# Nanobody variants against a Streptomyces DUF1877 family protein

The target is a DUF1877 family protein from Streptomyces.

Target sequence: MSLLVEVFVREPDGKRRILDVPDGVYQSGGFESWRTTVWGSEFVRSLGARFLPVLAEDDLYVEAEDVPGFQREVALLRSRLDEFAHGTHRPRTVEEHRHQIDTRLRIIEESSRKALEIGGGVLIW

Starting nanobody, numbered sequentially along its chain: QLQLVESGGGLVQAGGSMRLSCAASRNVDDYPVGWHRQAPGKQRELVAKILDEITKYADSVKGRFTISRDNTKNTVYLQMNSLKVEDTAVYYCAAYDPDVNFHYWGQGTQVTVSS

In silico complex, binder last:
């Protein structure tokens, strides 16, 4: 089971509307186990990450006003990708793990860019 | 706050079908709602989750279980087909509300699959 990355907008009634994703667009946020082993890892927490570690206990809602801060957090993690891959639990080679983390950080980064463009937020669930 | 009440559990023969319901006390259309289960002596595990029209499933139930929702009744369903003895557990409905940072859980409903 995988985490999914969504972009949402707030409607005037306060409800979130999830944007449709075209068929074939990859929106994975990693495996469900990554809530604790990757996003909620001691490595990610030690960098002062505020958003992704929430996944250890909850679904992550990044409201529109927080998207720029979330983008900076994702960029920080990407800049430390080798340490990230070596410092987290992996059932595979470190090279495969690095690739899988990088792929999901790029998906999250793209979704955050879209959210910023439309004045919306990001949900990882 | 939000109350979740599960119903529909009981005893069923292996290969049988059963539908569980999770009635919410208010609208939850824009929240992920999940079904979890806990077998005796095991950790609780996520079985299925729904947000809007998007669904996801544990590998052990994929193709046999279907999660769905009826927003007019504030109810989320779990249709369980081709039941196995291994599906025996207490089934819980759950949702997370980020606005108050709180997890809502139902009391659970027992599903027992006999061989």
């Amino acid at each position: 089971m995988s985490l999914l990355v969504e972009v949402f907008v707030r409607e005037p009634d306060g409800k979130r509307r999830i944007l449709d994703v075209p068929d074939g667009v990859y929106q994975s946020g990693g495996f469900e186990s990554w809530r604790t082993t990757v996003w909620g890892s001691e490595f990610v927490r030690s960098l002062g990450a505020r958003f992704l570690p929430v996944l250890a206990e909850d679904d992550l809602y990044v409201e529109a006003e927080d998207v720029p801060g979330f983008q900076r957090e994702v960029a920080l993690l990407r800049s430390r990708l080798d340490e990230f891959a070596h410092g987290t639990h992996r059932p595979r080679t470190v090279e495969e793990h690095r690739h899988q983390i990088d792929t999901r950080l790029r998906i999250i980064e793209e979704s955050s860019r879209k959210a910023l463009e439309i004045g919306g937020g990001v949900l990882i669930w | 706050q939000l109350q979740l009440v599960e119903s529909g559990g009981g005893l069923v023969q292996a290969g049988g079908s059963m539908r569980l319901s999770c009635a919410a006390s208010r609208n939850v259309d824009d929240y992920p709602v999940g079904w979890h289960r806990q077998a005796p002596g095991k950790q609780r595990e996520l079985v299925a989750k729904i947000l809007d029209e998007i669904t996801k499933y544990a590998d052990s139930v994929k193709g046999r279980f279907t999660i769905s929702r009826d927003n007019t009744k504030n109810t989320v369903y779990l249709q369980m087909n081709s039941l196995k003895v291994e599906d025996t557990a207490v089934y819980y409905c759950a949702a997370y509300d980020p606005d108050v940072n709180f997890h809502y859980w139902g009391q659970g409903t027992q599903v027992t699959v006999s061989s």

The structures and binding effects described here may be plausible, but all are computed predictions, not measurements.

## P98A and H103Y

In the nanobody's CDR3, Pro98 rests against the target's Tyr61, while His103 hydrogen-bonds to the target's Asp58 and Glu57 backbone. What happens when P98A and H103Y are made together?

The design ranks far worse than the start, which remains the running best. No reliable binding pose emerges, so there are no new contacts to read, and neither mutation can be blamed alone.

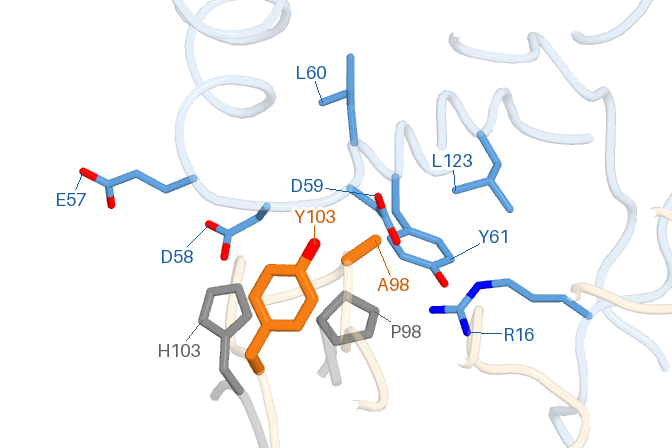
P98A and H103Y laid onto the earlier pose near target Glu57, Asp58 and Tyr61, with old side chains gray, new ones orange and target residues blue. These views use one predicted model apiece and draw its polar contacts as dashes; the text goes by what most predictions agree on, which may be fewer bonds.

## V33I

Val33, in the binder's CDR1, makes no lasting contact with the target. Can the single extra carbon of V33I matter?

It can: the design ranks far worse and is set aside. The nanobody no longer has a dependable placement on the target. Contacts do not explain this, though the larger side chain might disturb the nanobody's own packing.

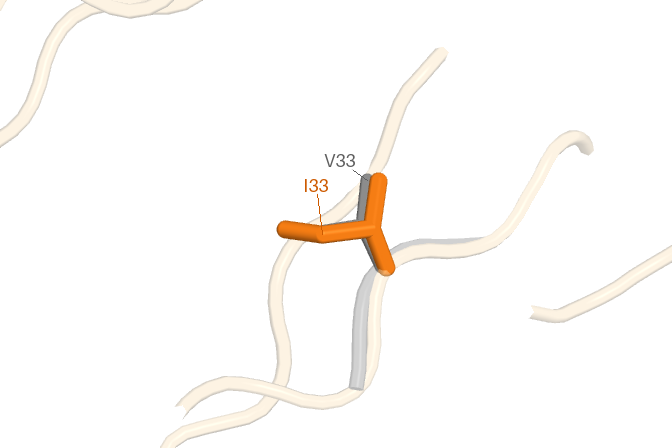
V33I laid onto the earlier pose, with no target residue near enough to draw.

## H103R

The binder's His103 hydrogen-bonds to an acidic stretch of the target, at Asp58 and the Glu57 backbone. Does the positive charge of H103R suit those neighbors?

This design ranks far worse, and the start stays the running best. The prediction settles on no clear complex. Perhaps the site favors histidine's compact hydrogen-bonding geometry over a long, flexible cation.

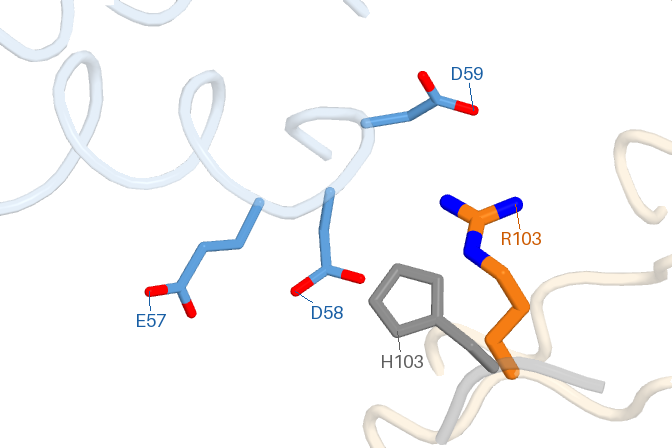
H103R beside target Glu57, Asp58 and Asp59.

## K56F

Lys56 in the binder's CDR2 lies against target Met1 and Trp125, hydrogen-bonds to the backbone of Ser2 and Trp125, and forms a salt bridge with Glu32. It also sits near the target's like-charged Arg35. Is the aromatic ring of K56F a fair trade?

The trade ranks far worse and is dropped. No trustworthy pose is found. Phenylalanine would relieve the repulsion, but its side chain offers neither hydrogen bonds nor charge, which probably matter more here.

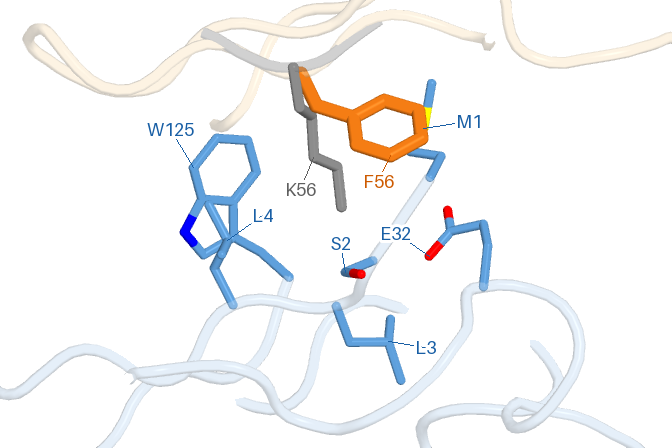
K56F laid onto the earlier pose among target Met1, Ser2, Glu32 and Trp125.

## D52E

Asp52, also in the binder's CDR2, only grazes the target's Ile18. D52E keeps the charge and adds a methylene group. What does the extra length do?

The design ranks far better and becomes the running best. Glu52 lies against target Arg17 and Ile18 and hydrogen-bonds to the Ile18 backbone, so the likely gain is reach to this strand. Elsewhere, binder Lys56 picks up target Leu4 and binder Pro98 picks up Arg16, while binder Asp30 loses its salt bridge to Arg16 and binder Pro32 leaves Trp125.

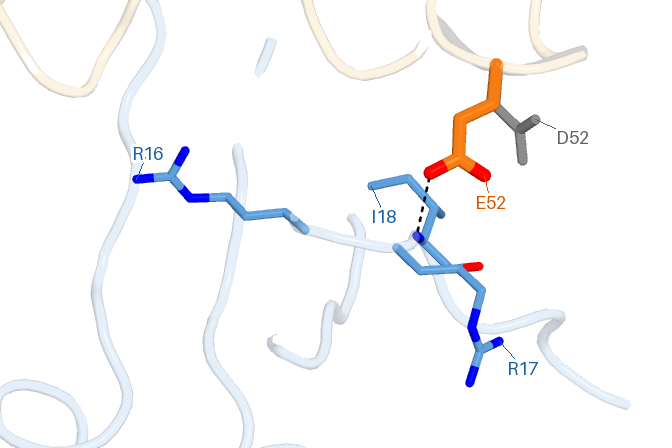
D52E alongside target Arg16, Arg17 and Ile18.

## H103R with Glu52 in place

In the running best, the binder's His103 hydrogen-bonds to target Asp58. How does H103R fare on this background?

Again it ranks far worse, and histidine stays. This time there is a pose, in which Arg103 forms a salt bridge with Asp58. The contacts alone do not explain the loss, but both arginine designs suggest that complementary charge cannot replace histidine's fit.

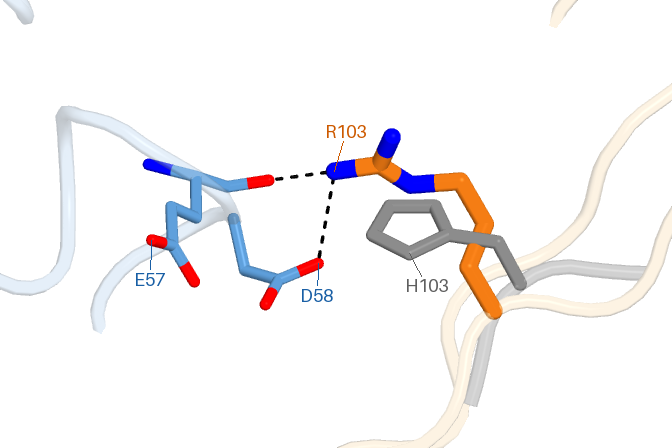
H103R next to target Glu57 and Asp58.

## E53R and P98A

The binder's Glu53, in CDR2, has no stable partner on the target, and its Pro98 touches target Arg16 and Tyr61. What comes of reversing a charge with E53R while trimming CDR3 with P98A?

Together they rank better, and both are carried forward. Arg53 makes no persistent contact, Ala98 keeps Tyr61 but not Arg16, and binder Pro32 now meets Tyr61 too. Removing an acid near the target's Asp20 could help, as could freeing the loop of proline, but the two effects cannot be separated.

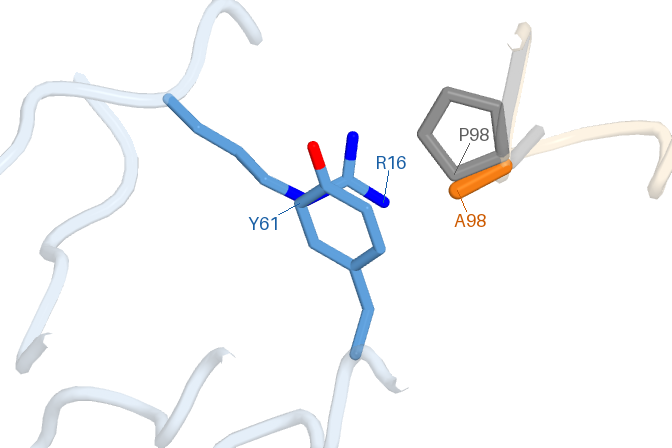
P98A with target Arg16 and Tyr61.

## E52V

The binder's Glu52 both touches target Ile18 and hydrogen-bonds to its backbone. Would E52V, offering a hydrophobic partner for isoleucine, serve as well?

Valine ranks worse, so glutamate is kept. Val52 still touches Ile18, but the hydrogen bond is gone, and binder Pro32 loses contact with target Tyr61. Taken with the aspartate result, this suggests that the position needs both length and a polar tip.

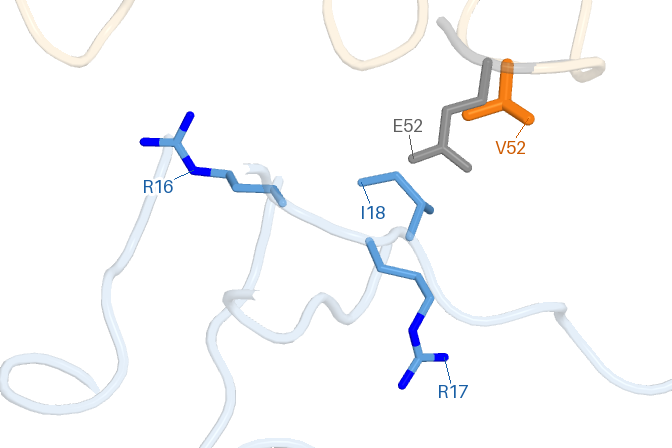
E52V facing target Arg16, Arg17 and Ile18.

## R53H and A98S

Binder Arg53 has no regular contact here, and binder Ala98 sits against target Tyr61. What follows when R53H brings in a ring and A98S a hydroxyl?

The pair ranks far worse, and neither is kept. His53 just brushes target Asp20, while Ser98 retains Tyr61 and adds a hydrogen bond to target Arg16. These contacts do not account for the drop, and either mutation or both could be responsible.

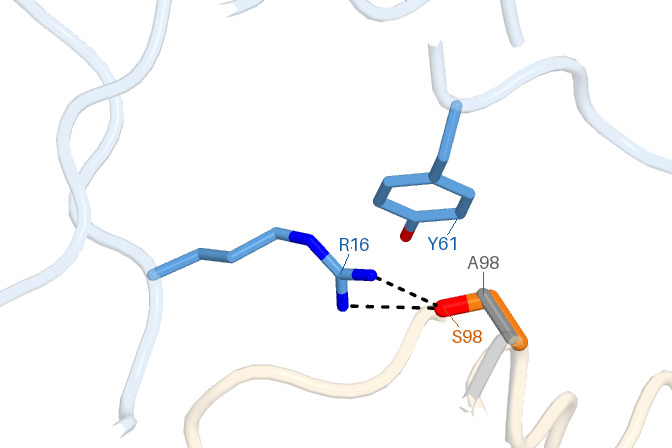
A98S near target Arg16 and Tyr61.

## R53S

The binder's Arg53 holds nothing steadily in the running best. Does shrinking it to a small, neutral residue with R53S make a difference?

The design ranks about the same, and the running best keeps arginine. Ser53 likewise finds no lasting partner. A positive charge therefore seems dispensable here, although the earlier gain could still have come from removing Glu53, from P98A or from both.

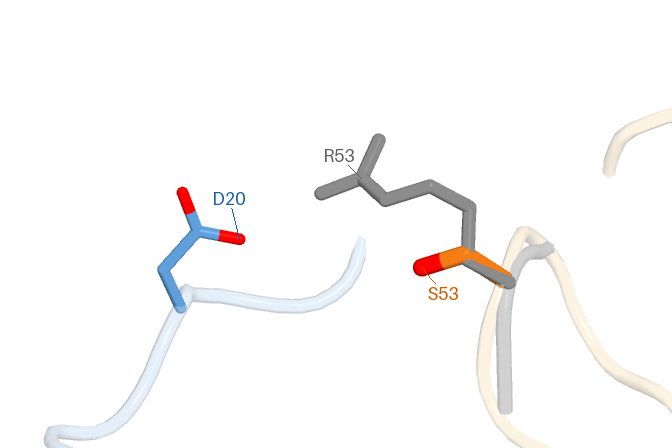
R53S with target Asp20.

## D29Y

Asp29 in the binder's CDR1 forms a salt bridge with target Lys15 in the starting design, but has no consistent contact in the running best. How does D29Y fare?

It ranks better and becomes the running best. Tyr29 has no consistent contact either, and binder Asn27 loses its hydrogen bond to Lys15. The interface offers no explanation, and an effect on loop shape or overall charge is only a guess.

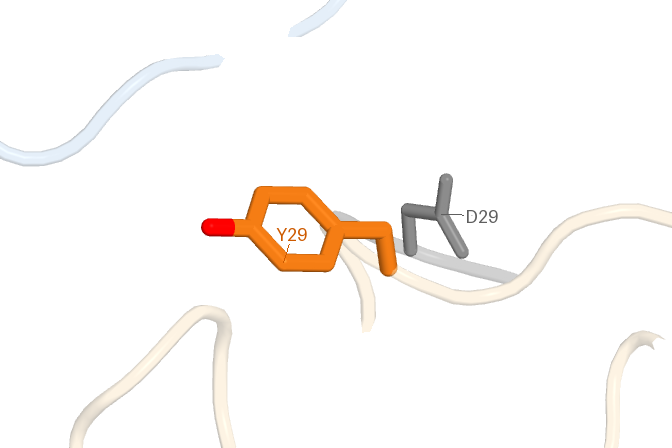
D29Y, with no target residue within drawing distance.

## P32F and A58R

The binder's Pro32, in CDR1, leans on target Tyr61, and its Ala58, in CDR2, scarcely reaches target Met1. Can the larger side chains of P32F and A58R extend those contacts?

The result ranks far worse, leaving the running best unchanged. No convincing complex is predicted. Crowding at either position, or loss of proline's backbone restraint, is plausible, but the mutations are not tested apart.

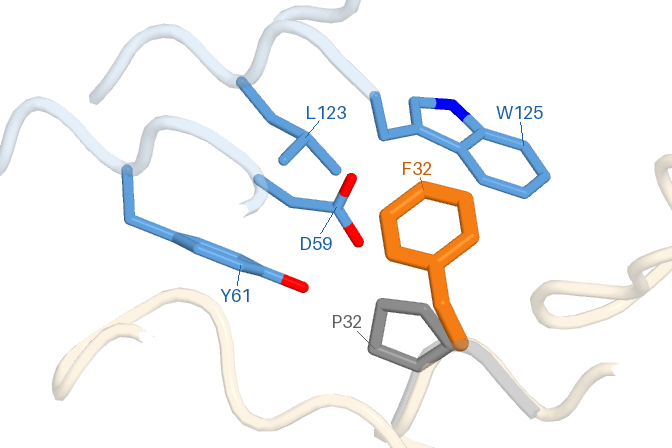
P32F laid onto the earlier pose near target Asp59, Tyr61, Leu123 and Trp125.

## D99R

Asp99 in the binder's CDR3 forms salt bridges with target Arg10 and Arg16, yet also lies near the target's acidic Glu63. Which way does reversing its charge with D99R tip the balance?

The reversal ranks far worse and is discarded. Arg99 finds no stable partner and the pose shifts, parting binder Asp30, Pro32 and Tyr96 from target Lys15, Tyr61 and Asp59, respectively. The aspartate probably anchors CDR3 to the target's arginines, which would repel another arginine.

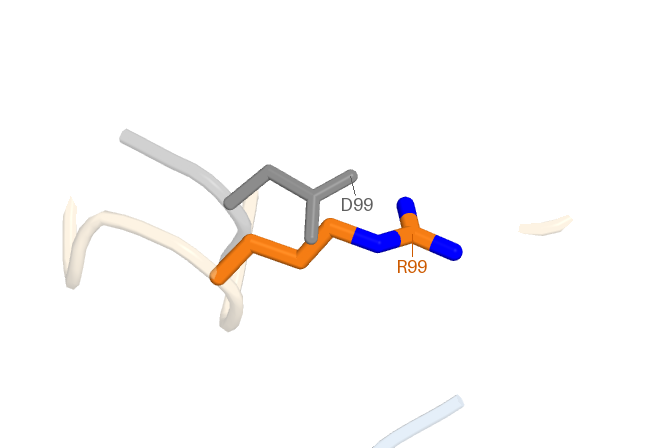
D99R, with the old binder laid onto the new pose and no target residue close enough to show.

## K56Y

Binder Lys56 now touches target Met1, Leu4 and Trp125, while keeping its backbone hydrogen bonds and its salt bridge to Glu32. K56Y offers a ring with a hydroxyl that can donate a hydrogen bond. Is that enough?

Like phenylalanine, tyrosine ranks far worse, so lysine remains. Once more no reliable pose is found. Both results suggest that this site needs a slender chain ending in a positive, hydrogen-bond-donating group.

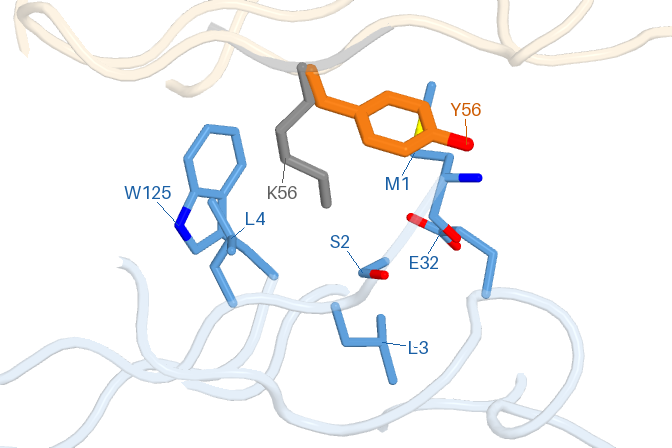
K56Y laid onto the earlier pose among target Met1, Ser2, Leu4, Glu32 and Trp125.

## P32K

The binder's Pro32 contacts target Tyr61, with the acidic Asp59 nearby on the target. What does P32K do with a positive charge there?

Against the running best it ranks far worse, and proline is retained. Lys32 forms a salt bridge with Asp59 and touches target Trp125, but the nanobody shifts. Binder Lys49 loses its own bridge to Asp59, and binder Tyr96 comes away from target Asp58 and Asp59. The new lysine appears to compete for a partner already in use.

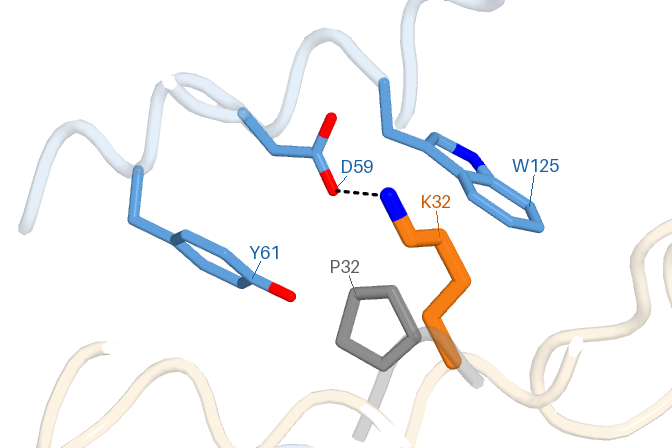
P32K with target Asp59, Tyr61 and Trp125.

## I54F

Ile54 in the binder's CDR2 covers a hydrophobic patch formed by target Ile18 and Trp125. Does the patch prefer the aromatic ring of I54F?

The ranking is essentially unchanged, and isoleucine stays. Phe54 touches the same residues, and binder Arg53 gains a hydrogen bond to the Ile18 backbone. The patch seems to accept either hydrophobic shape.

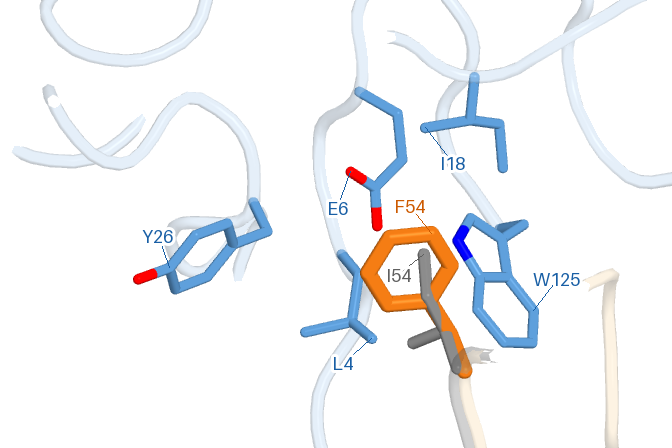
I54F near target Leu4, Glu6, Ile18, Tyr26 and Trp125.

## D30Y and E52Y

Binder Asp30 rests against target Lys15, while binder Glu52 lies along target Arg17 and Ile18 and hydrogen-bonds to the Ile18 backbone. What if D30Y and E52Y turn both acids into tyrosines?

This design ranks far worse and is not adopted. Tyr30 still touches Lys15. Tyr52 still touches Ile18, but loses Arg17 and hydrogen-bonds to the target's Arg16 backbone instead. Losing glutamate's hold would fit the other results at position 52, though D30Y may contribute too.

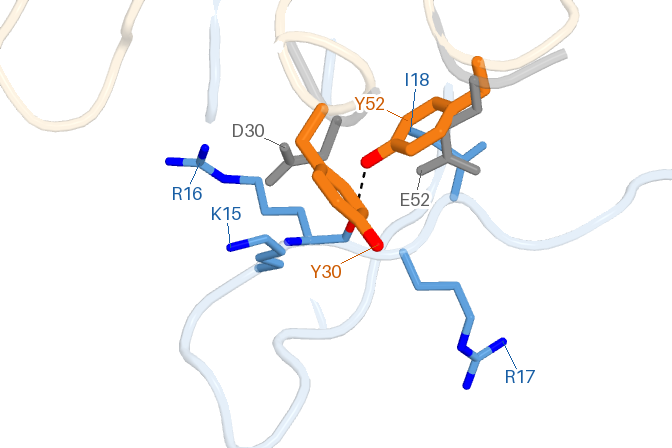
D30Y and E52Y along target Lys15, Arg16, Arg17 and Ile18.

## The design carrying D29Y, D52E, E53R and P98A

The best design overall carries these four mutations and ranks far better than the start.

Final sequence: QLQLVESGGGLVQAGGSMRLSCAASRNVYDYPVGWHRQAPGKQRELVAKILERITKYADSVKGRFTISRDNTKNTVYLQMNSLKVEDTAVYYCAAYDADVNFHYWGQGTQVTVSS

Its interface is predicted with confidence. In this model, binder Arg53 also forms a salt bridge with target Asp20, a contact that is not steady when the arginine first enters.

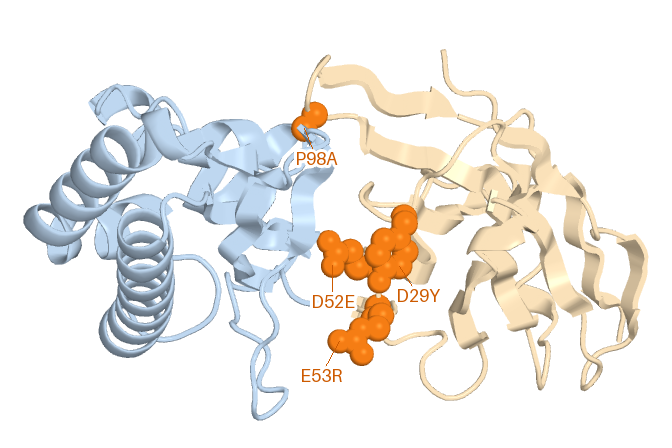
The whole final complex, with the target pale blue, the binder pale orange and the side chains that differ from the start as orange spheres.

So what does this target want from a binder? In CDR2, the predictions favor glutamate at 52, long enough to reach the backbone of target Ile18, and lysine at 56, pairing with target Glu32 and bonding to the backbone at both ends of the target chain. Hydrophobic side chains at binder positions 51 and 54 cover target Ile18 and Trp125, with isoleucine and phenylalanine about equal at 54. Binder Lys49 supplies the partner for target Asp59.

In CDR3, they favor aspartate at 99, facing target Arg10 and Arg16, and histidine at 103, hydrogen-bonding to target Asp58. The target's Tyr61 is met by binder Tyr96 and by compact, nonpolar residues at 98 and at CDR1 position 32. Binder position 53 accepts arginine or serine, and tyrosine is preferred to aspartate at 29 for reasons the contacts do not reveal.

The predictions disfavor aromatic rings at binder position 56, arginine at 99 or 103, lysine at 32, aspartate or valine at 52, and even the small step to isoleucine at 33. They also argue against adding a salt bridge at the expense of contacts already in place.